Scientist: The surface in question is a stretch of β-sheet on small ribosomal subunit protein bS6, mixing acidic and hydrophobic side chains, with a helix and a loop alongside. The binder is a nanobody, numbered sequentially along its chain.

The target sequence is: MYIIRPDIDKAEYEQVTARYEQAIKENGGNVKEVDEWGTRPFAYEIDHYDKGYYVLMTFTLDTTKLPALEERFKLDERVLRHQVVRLEEQASVPSQAAAA

The starting nanobody is: QVQLQESGGGLVQAGGSLRLSCTTSGFIHSVYNISWFRQAPGEEREFVGAINVILGLSDYADSVKGRFTISRDNAKNTFYLQMNSLKTEDTAVYYCARKRRGSRGPVYKVWGQGTQVTVSS

Colleague: All structures and outcomes here are computed, so any effect on binding is a prediction rather than a measurement. Each round alters the best design so far, the template, and is compared with it.

Scientist: What does His29→Phe do in the nanobody's first binding loop, CDR1?

Colleague: It ranks about level with the template, which stays. A polar ring becomes a hydrophobic one, but neither version has a reliable placement on the target, so there are no contacts to compare.

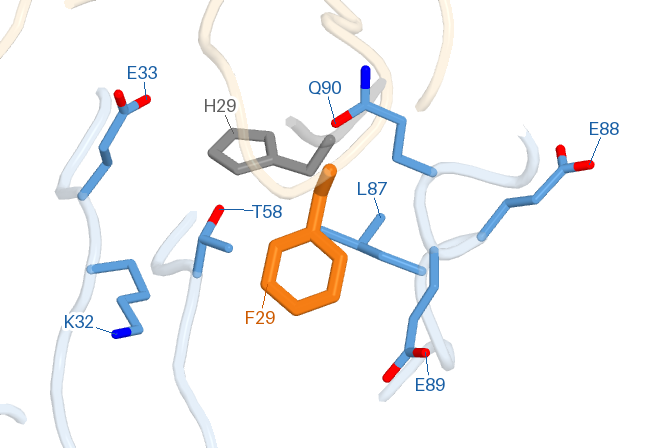
His29→Phe is shown with target Glu33, Leu87 and Gln90, with the old side chain gray, the new one orange and target residues blue. These views use one predicted model apiece and draw its polar contacts as dashes; some don't hold up in repeat predictions, and the text doesn't count them.

Scientist: And Ser103→Ala, in CDR3?

Colleague: The ranking hardly moves, and serine stays. Removing its hydroxyl leaves the binding position just as uncertain as before.

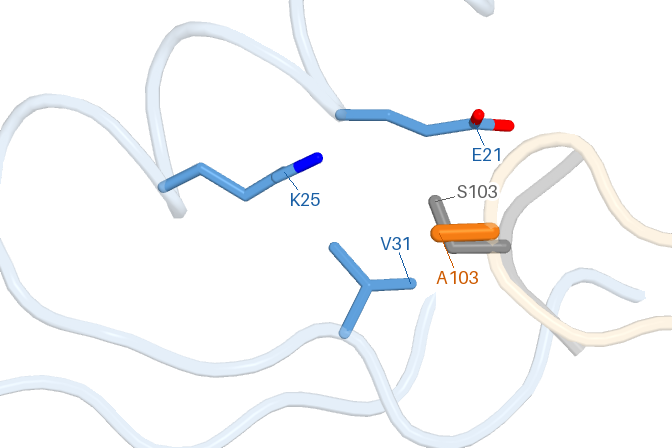
Ser103→Ala appears with target Glu21, Lys25 and Val31.

Scientist: What about its neighbor, Arg104→Gly?

Colleague: That scores about the same and is not kept. A long, positive side chain disappears, but with neither design convincingly docked, this says little about its value in a formed interface.

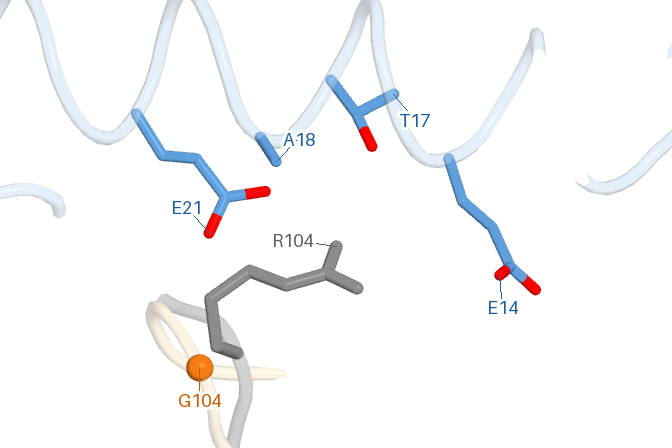
Arg104→Gly is shown with target Glu14, Thr17, Ala18 and Glu21.

Scientist: How does Ser58→Met fare in CDR2?

Colleague: It roughly ties with the template, so serine remains. The longer, greasier side chain leaves the nanobody's placement unresolved.

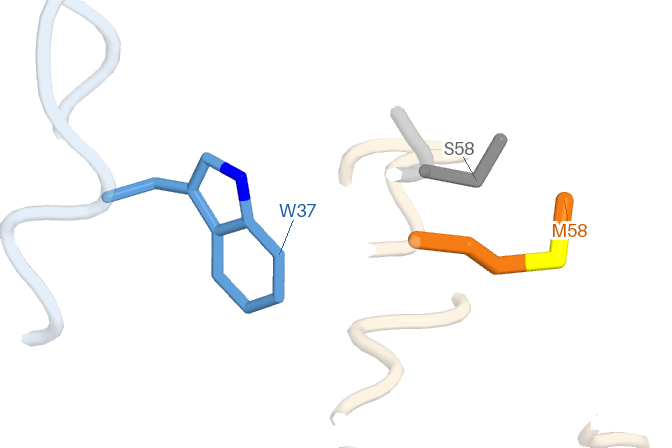
Ser58→Met appears with target Trp37.

Scientist: Suppose His29→Tyr in CDR1 and Ile54→Leu in CDR2 come together with Arg98→Asn and Arg101→Phe in CDR3.

Colleague: The combination ranks worse and is dropped. It removes two positive charges, which might matter against an acidic surface, but no dependable contacts support that idea, and the four changes cannot be separated.

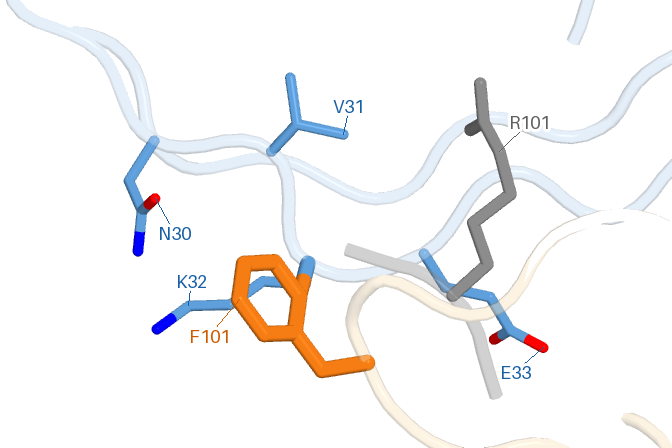
Arg101→Phe is shown with target Val31, Lys32 and Glu33, with the old binder laid onto the new pose.

Scientist: What happens with Arg101→Tyr alone?

Colleague: It scores below the template, so arginine stays. Both variants with an aromatic ring here fall back, which may suggest a preference for positive charge or flexibility. Neither docks clearly enough to show why.

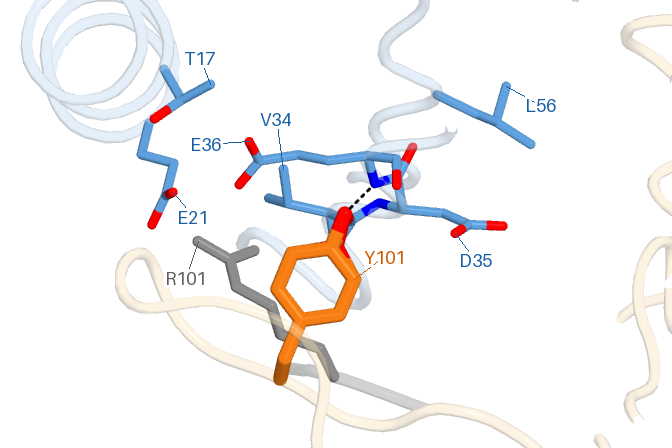
Arg101→Tyr appears with target Val34, Asp35 and Glu36.

Scientist: How about Phe27→Trp, Ile28→Thr, His29→Phe and Ser30→Tyr, all in CDR1?

Colleague: This design ranks better and becomes the template. The nanobody now has a well-defined placement, with CDR1 along the target's loop. Its Trp27, Thr28 and Phe29 form hydrogen bonds involving backbone atoms with target Gln90, and Phe29 rests against target Leu87. The binder's Tyr30 pairs backbone to backbone with target Glu88 and lies against Glu88, Glu89 and Gln90.

Backbone bonds depend on loop shape, so the new side chains may favor a matching shape while adding packing surface. The credit belongs to the group, since His29→Phe alone makes no clear difference.

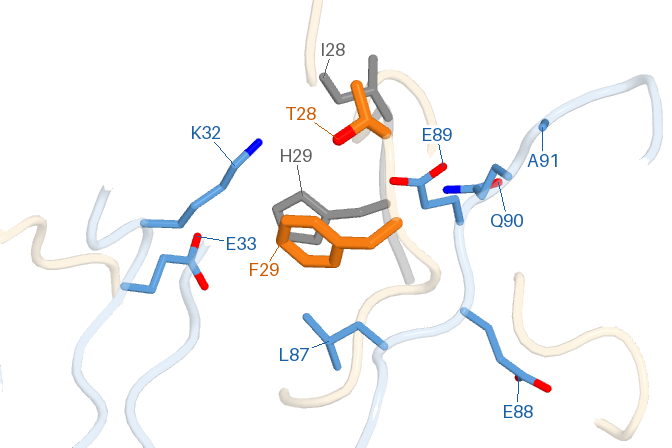
His29→Phe and Ile28→Thr are shown with target Leu87, Glu88, Glu89 and Gln90.

Scientist: On that template, what does Arg104→Trp do in CDR3?

Colleague: It ranks far worse and is discarded. The binder's Arg104 has a backbone hydrogen bond with Glu21 on the target's helix, whereas the tryptophan variant has no dependable placement. A rigid, bulky ring may fit poorly beside this acidic spot. The earlier tie with glycine comes from a template with no settled interface to lose.

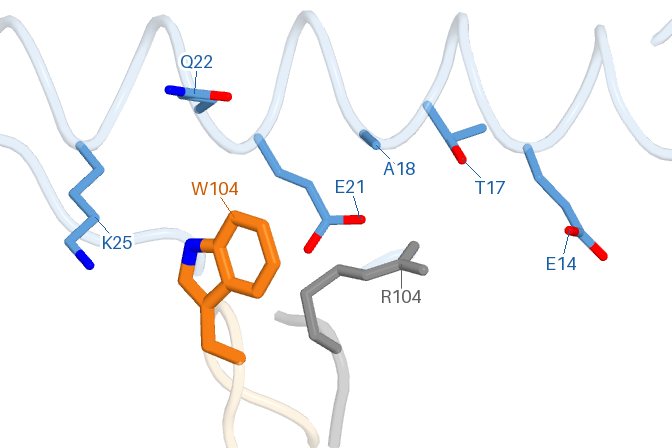
Arg104→Trp appears with target Thr17, Ala18, Glu21 and Lys25.

Scientist: Take Tyr30→Phe and Asn33→Ser in CDR1, with Asn52→Pro and Leu57→Val in CDR2.

Colleague: Together they score far below the template, which stays. Beforehand, binder Tyr30 lies along the target loop, and Asn33 grazes target Asp35. Binder Asn52 hydrogen-bonds to that aspartate and touches target Trp37, while binder Leu57 covers the target's Trp37, Arg40 and Tyr54. Afterward, the docking is uncertain. Proline cannot reproduce asparagine's hydrogen bonding and valine has less reach than leucine, but any of the four could contribute.

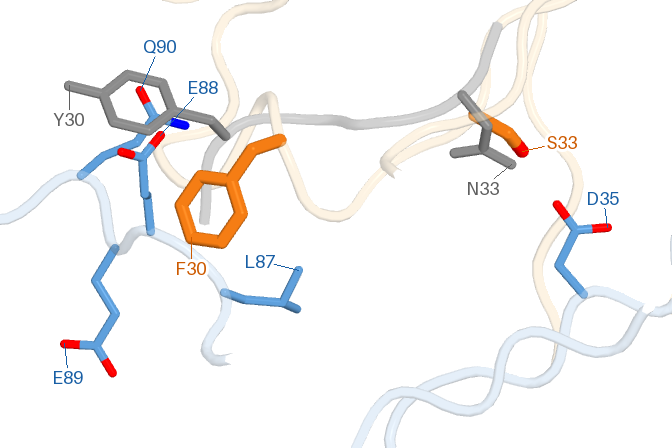
Tyr30→Phe and Asn33→Ser are shown with target Asp35, Glu88 and Gln90, with the variant laid onto the earlier design's pose.

Scientist: And Asn52→Trp by itself?

Colleague: That ranks worse, so asparagine stays. The new ring lies against target Trp37, Tyr54 and Leu56 but gives up the hydrogen bond to Asp35. Binder Asn33 picks up a bond to that aspartate, and binder Thr28 meets target Glu89. Meanwhile, binder Tyr32 loses its hydrogen bond to target Glu33 and its packing with Leu56 and Thr58, touching Leu87 instead. Accommodating the ring seems to cost more than its added contacts return.

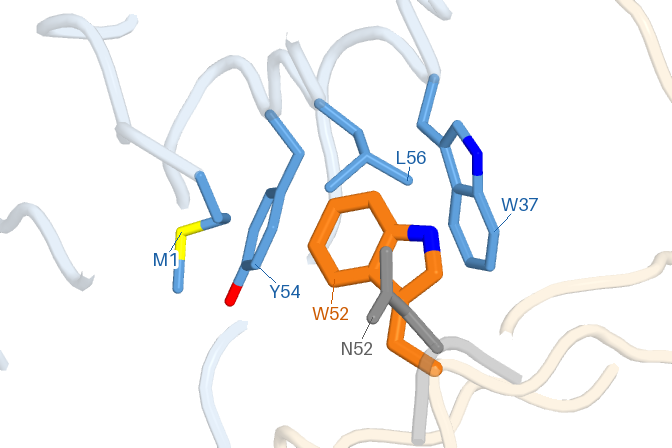
Asn52→Trp appears with target Met1, Trp37, Tyr54 and Leu56, with the old binder laid onto the new pose.

Scientist: What comes of Leu57→Tyr, in the same loop?

Colleague: The variant scores below the template and is set aside. Leucine fits against target Trp37, Arg40 and Tyr54, but with tyrosine the nanobody has no reliable position. Valine also appears in a losing design, so leucine's size and shape may suit this patch, though only tyrosine is tested alone.

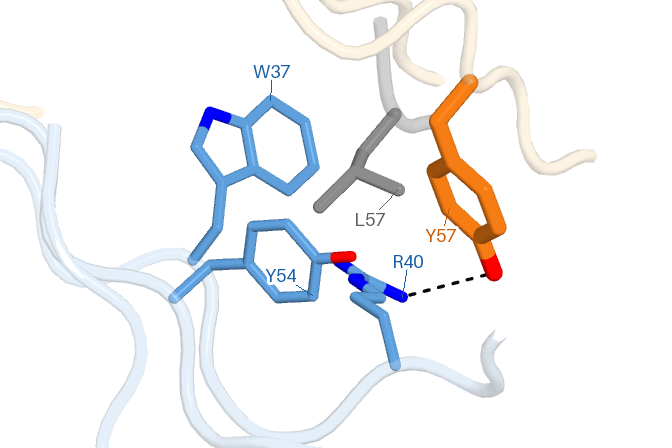
Leu57→Tyr is shown with target Trp37, Arg40 and Tyr54.

Scientist: How does Arg100→Ile turn out in CDR3?

Colleague: It scores above the template and is carried forward. Arginine forms a salt bridge with target Glu33, while isoleucine simply rests against that residue. Backbone hydrogen bonds also disappear between binder Phe29 and target Gln90, and between binder Ser58 and target Arg40, so the contacts do not explain the gain. Possibly the β-branched isoleucine steadies the loop, and the salt bridge is worth little because charged groups must shed water to pair.

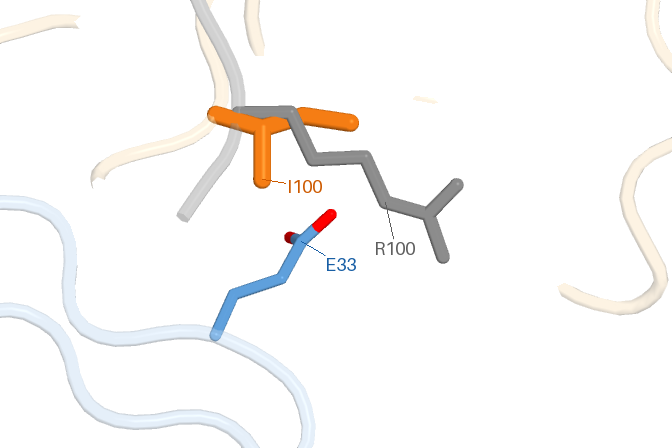
Arg100→Ile appears with target Glu33.

Scientist: Further along CDR3, what about Lys109→Tyr?

Colleague: This ranks far better and becomes the template. Neither residue keeps up any contact with the target, although binder Arg104 gains a hydrogen bond to target Thr17. Tyrosine may help hold CDR3 in a useful shape, but that is an inference, and the new bond may not account for so large a gain.

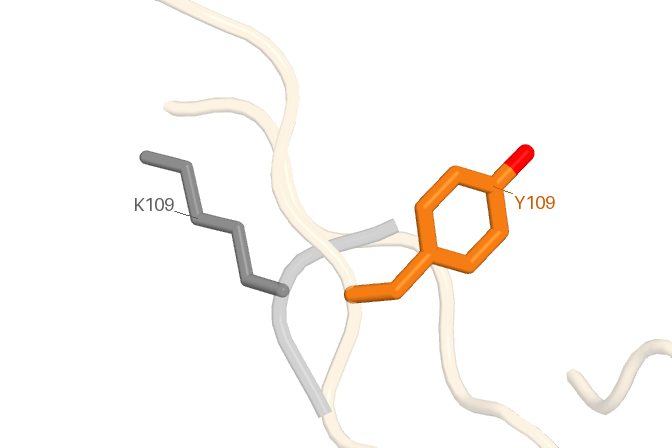
Lys109→Tyr is shown with no target residue close enough to be drawn.

Scientist: Consider Ser58→Asp and Asp59→Gly in CDR2, plus Ser103→Tyr and Arg104→Tyr in CDR3.

Colleague: That set scores far below the template, and none of it is kept. Binder position 58 only brushes the target either way. Glycine at 59 loses the salt bridge to target Arg40 and most contact with Trp37. Tyrosine at 103 still touches target Val31, but replaces serine's hydrogen bonds to Glu21 and Lys25 with packing. At 104, the bond to target Thr17 and the salt bridge to Glu21 vanish, with nothing lasting in their place. Losing polar pairings in both loops plausibly explains the drop, without singling out one change.

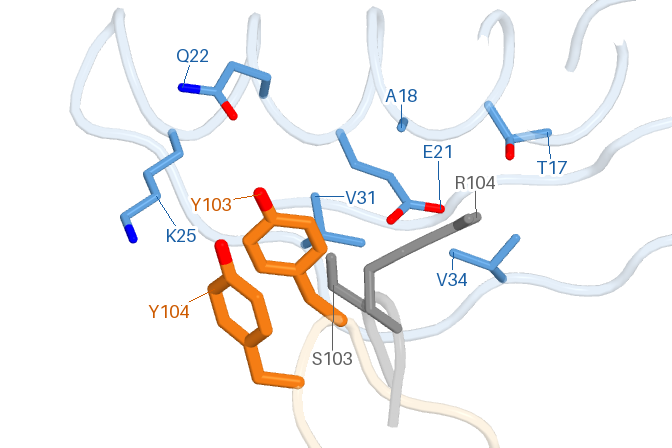
Ser103→Tyr and Arg104→Tyr appear with target Thr17, Glu21, Lys25 and Val31.

Scientist: What does Ala50→Leu do in CDR2?

Colleague: It ranks far worse, and alanine stays. Alanine's methyl group sits against target Trp37, while the leucine variant cannot be placed with confidence. There is probably too little room for a larger side chain beside that ring.

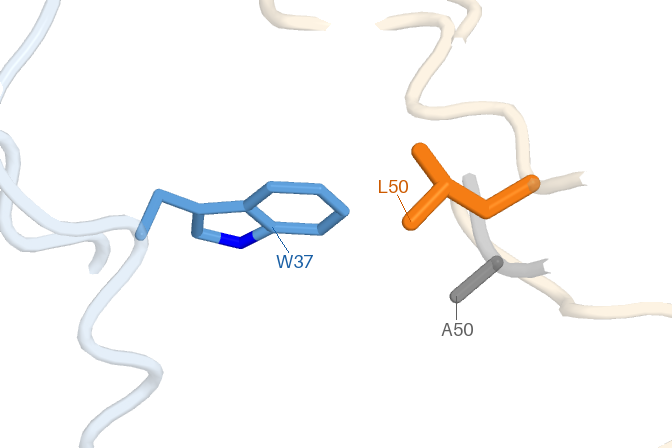
Ala50→Leu is shown with target Trp37.

Scientist: And Arg98→His, near the start of CDR3?

Colleague: Histidine scores far below arginine and is not adopted. The salt bridge to target Glu33 dwindles to a glancing contact, consistent with histidine being shorter and mostly uncharged. Binder Phe29 also loses packing with target Glu88, as does binder Arg101 with target Val34, though the nanobody's framework Lys76 gains packing with Glu88. Unlike the arginine at 100, this one appears to be an important partner for Glu33.

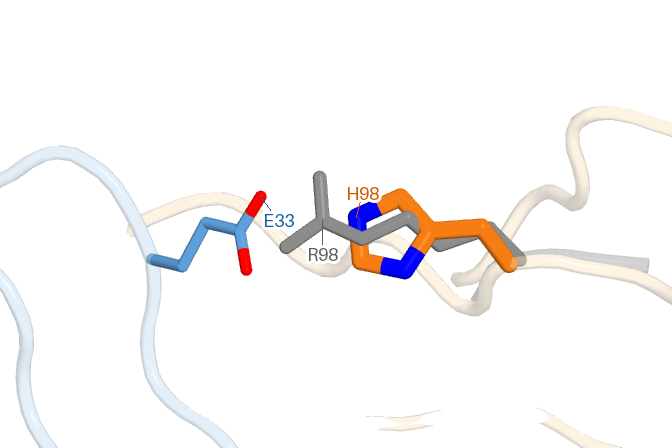
Arg98→His appears with target Glu33.

Scientist: How does Asn33→Lys fare in CDR1?

Colleague: It ranks far worse, leaving the template as it is. Asparagine only skims target Asp35, whereas lysine lies against it and forms salt bridges with both Asp35 and Glu33. Elsewhere, packing is lost between binder Phe29 and target Glu88, and between binder Asp59 and target Trp37. The contacts do not readily explain so large a fall. Lysine may be costly to bury, or may crowd binder Arg98, which already pairs with Glu33.

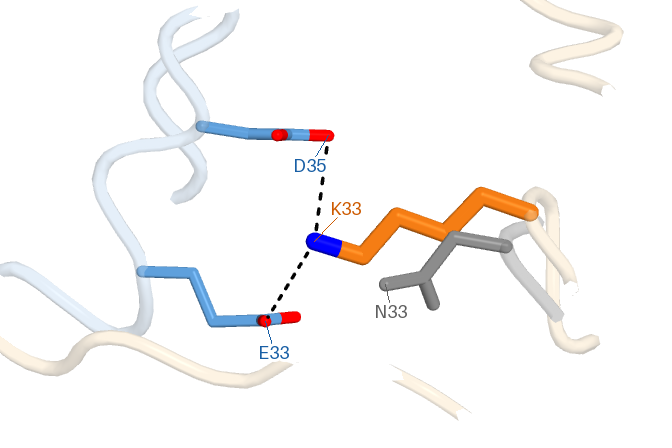
Asn33→Lys is shown with target Glu33 and Asp35.

Scientist: What about Phe29→Asn in CDR1, with Ile51→Asp, Ile54→Met and Leu55→Trp in CDR2?

Colleague: The group scores far below the template and is dropped. Binder position 29 gives up target Leu87, Glu88 and Glu89 for a faint touch on Lys32, while position 51 stays marginal to target Trp37. Position 54 moves from target Leu56 to Val85 and Leu87. Position 55 keeps target Met1 and Leu56 but trades Trp37 and Tyr54 for Gln83 and Val85.

The whole nanobody shifts. Its Asn52 and Leu57 reach target Leu56, and its Ser58 regains a backbone bond with target Arg40, but its Tyr32 loses target Glu33, Leu56 and Thr58. The new arrangement seems a poorer fit, though no individual change can be blamed.

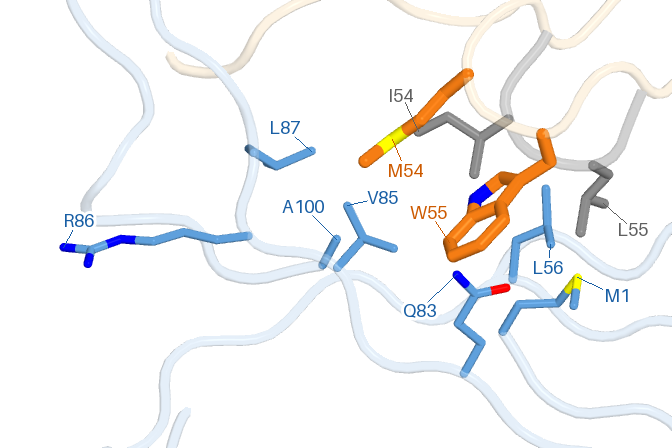
Leu55→Trp and Ile54→Met appear with target Met1, Leu56, Gln83, Val85 and Leu87.

Scientist: Which design comes out best overall?

Colleague: The one carrying Phe27→Trp, Ile28→Thr, His29→Phe, Ser30→Tyr, Arg100→Ile and Lys109→Tyr. It ranks far better than the start, and its interface is predicted with confidence.

Its sequence is: QVQLQESGGGLVQAGGSLRLSCTTSGWTFYVYNISWFRQAPGEEREFVGAINVILGLSDYADSVKGRFTISRDNAKNTFYLQMNSLKTEDTAVYYCARKIRGSRGPVYYVWGQGTQVTVSS

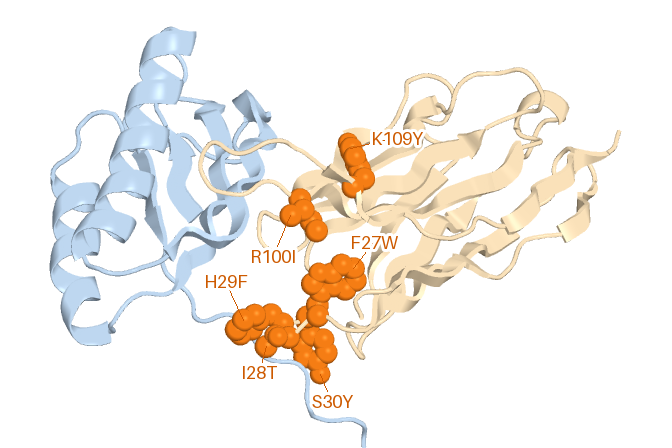
The whole final complex shows the target in pale blue and the binder in pale orange, with side chains that differ from the start as orange spheres.

Scientist: So what does this target want from a binder?

Colleague: The predictions favor a CDR1 that follows the target loop from Leu87 to Gln90, combining backbone hydrogen bonds with aromatic packing. Binder Trp27, Thr28, Phe29 and Tyr30 do this as a set, while Tyr32 reaches the sheet.

Around target Trp37, Tyr54 and Leu56, they favor modest sizes in CDR2: a small Ala50, aliphatic Ile54, Leu55 and Leu57, and an Asn52 that can hydrogen-bond to target Asp35.

The favored charge pairs join binder Arg98 to target Glu33, Arg101 to target Glu36, Arg104 to target Glu21, Asp59 to target Arg40 and Lys76 to target Glu88, though only the arginines are probed singly. On the binder, a small, polar Ser103 bonds to the helix, isoleucine is preferred to arginine at 100, and Tyr109 appears to help indirectly.

The predictions argue against added bulk at binder positions 50, 52, 57 and 104, histidine at 98 and lysine at 33. Even on this acidic surface, an extra salt bridge is no guarantee of better predicted binding.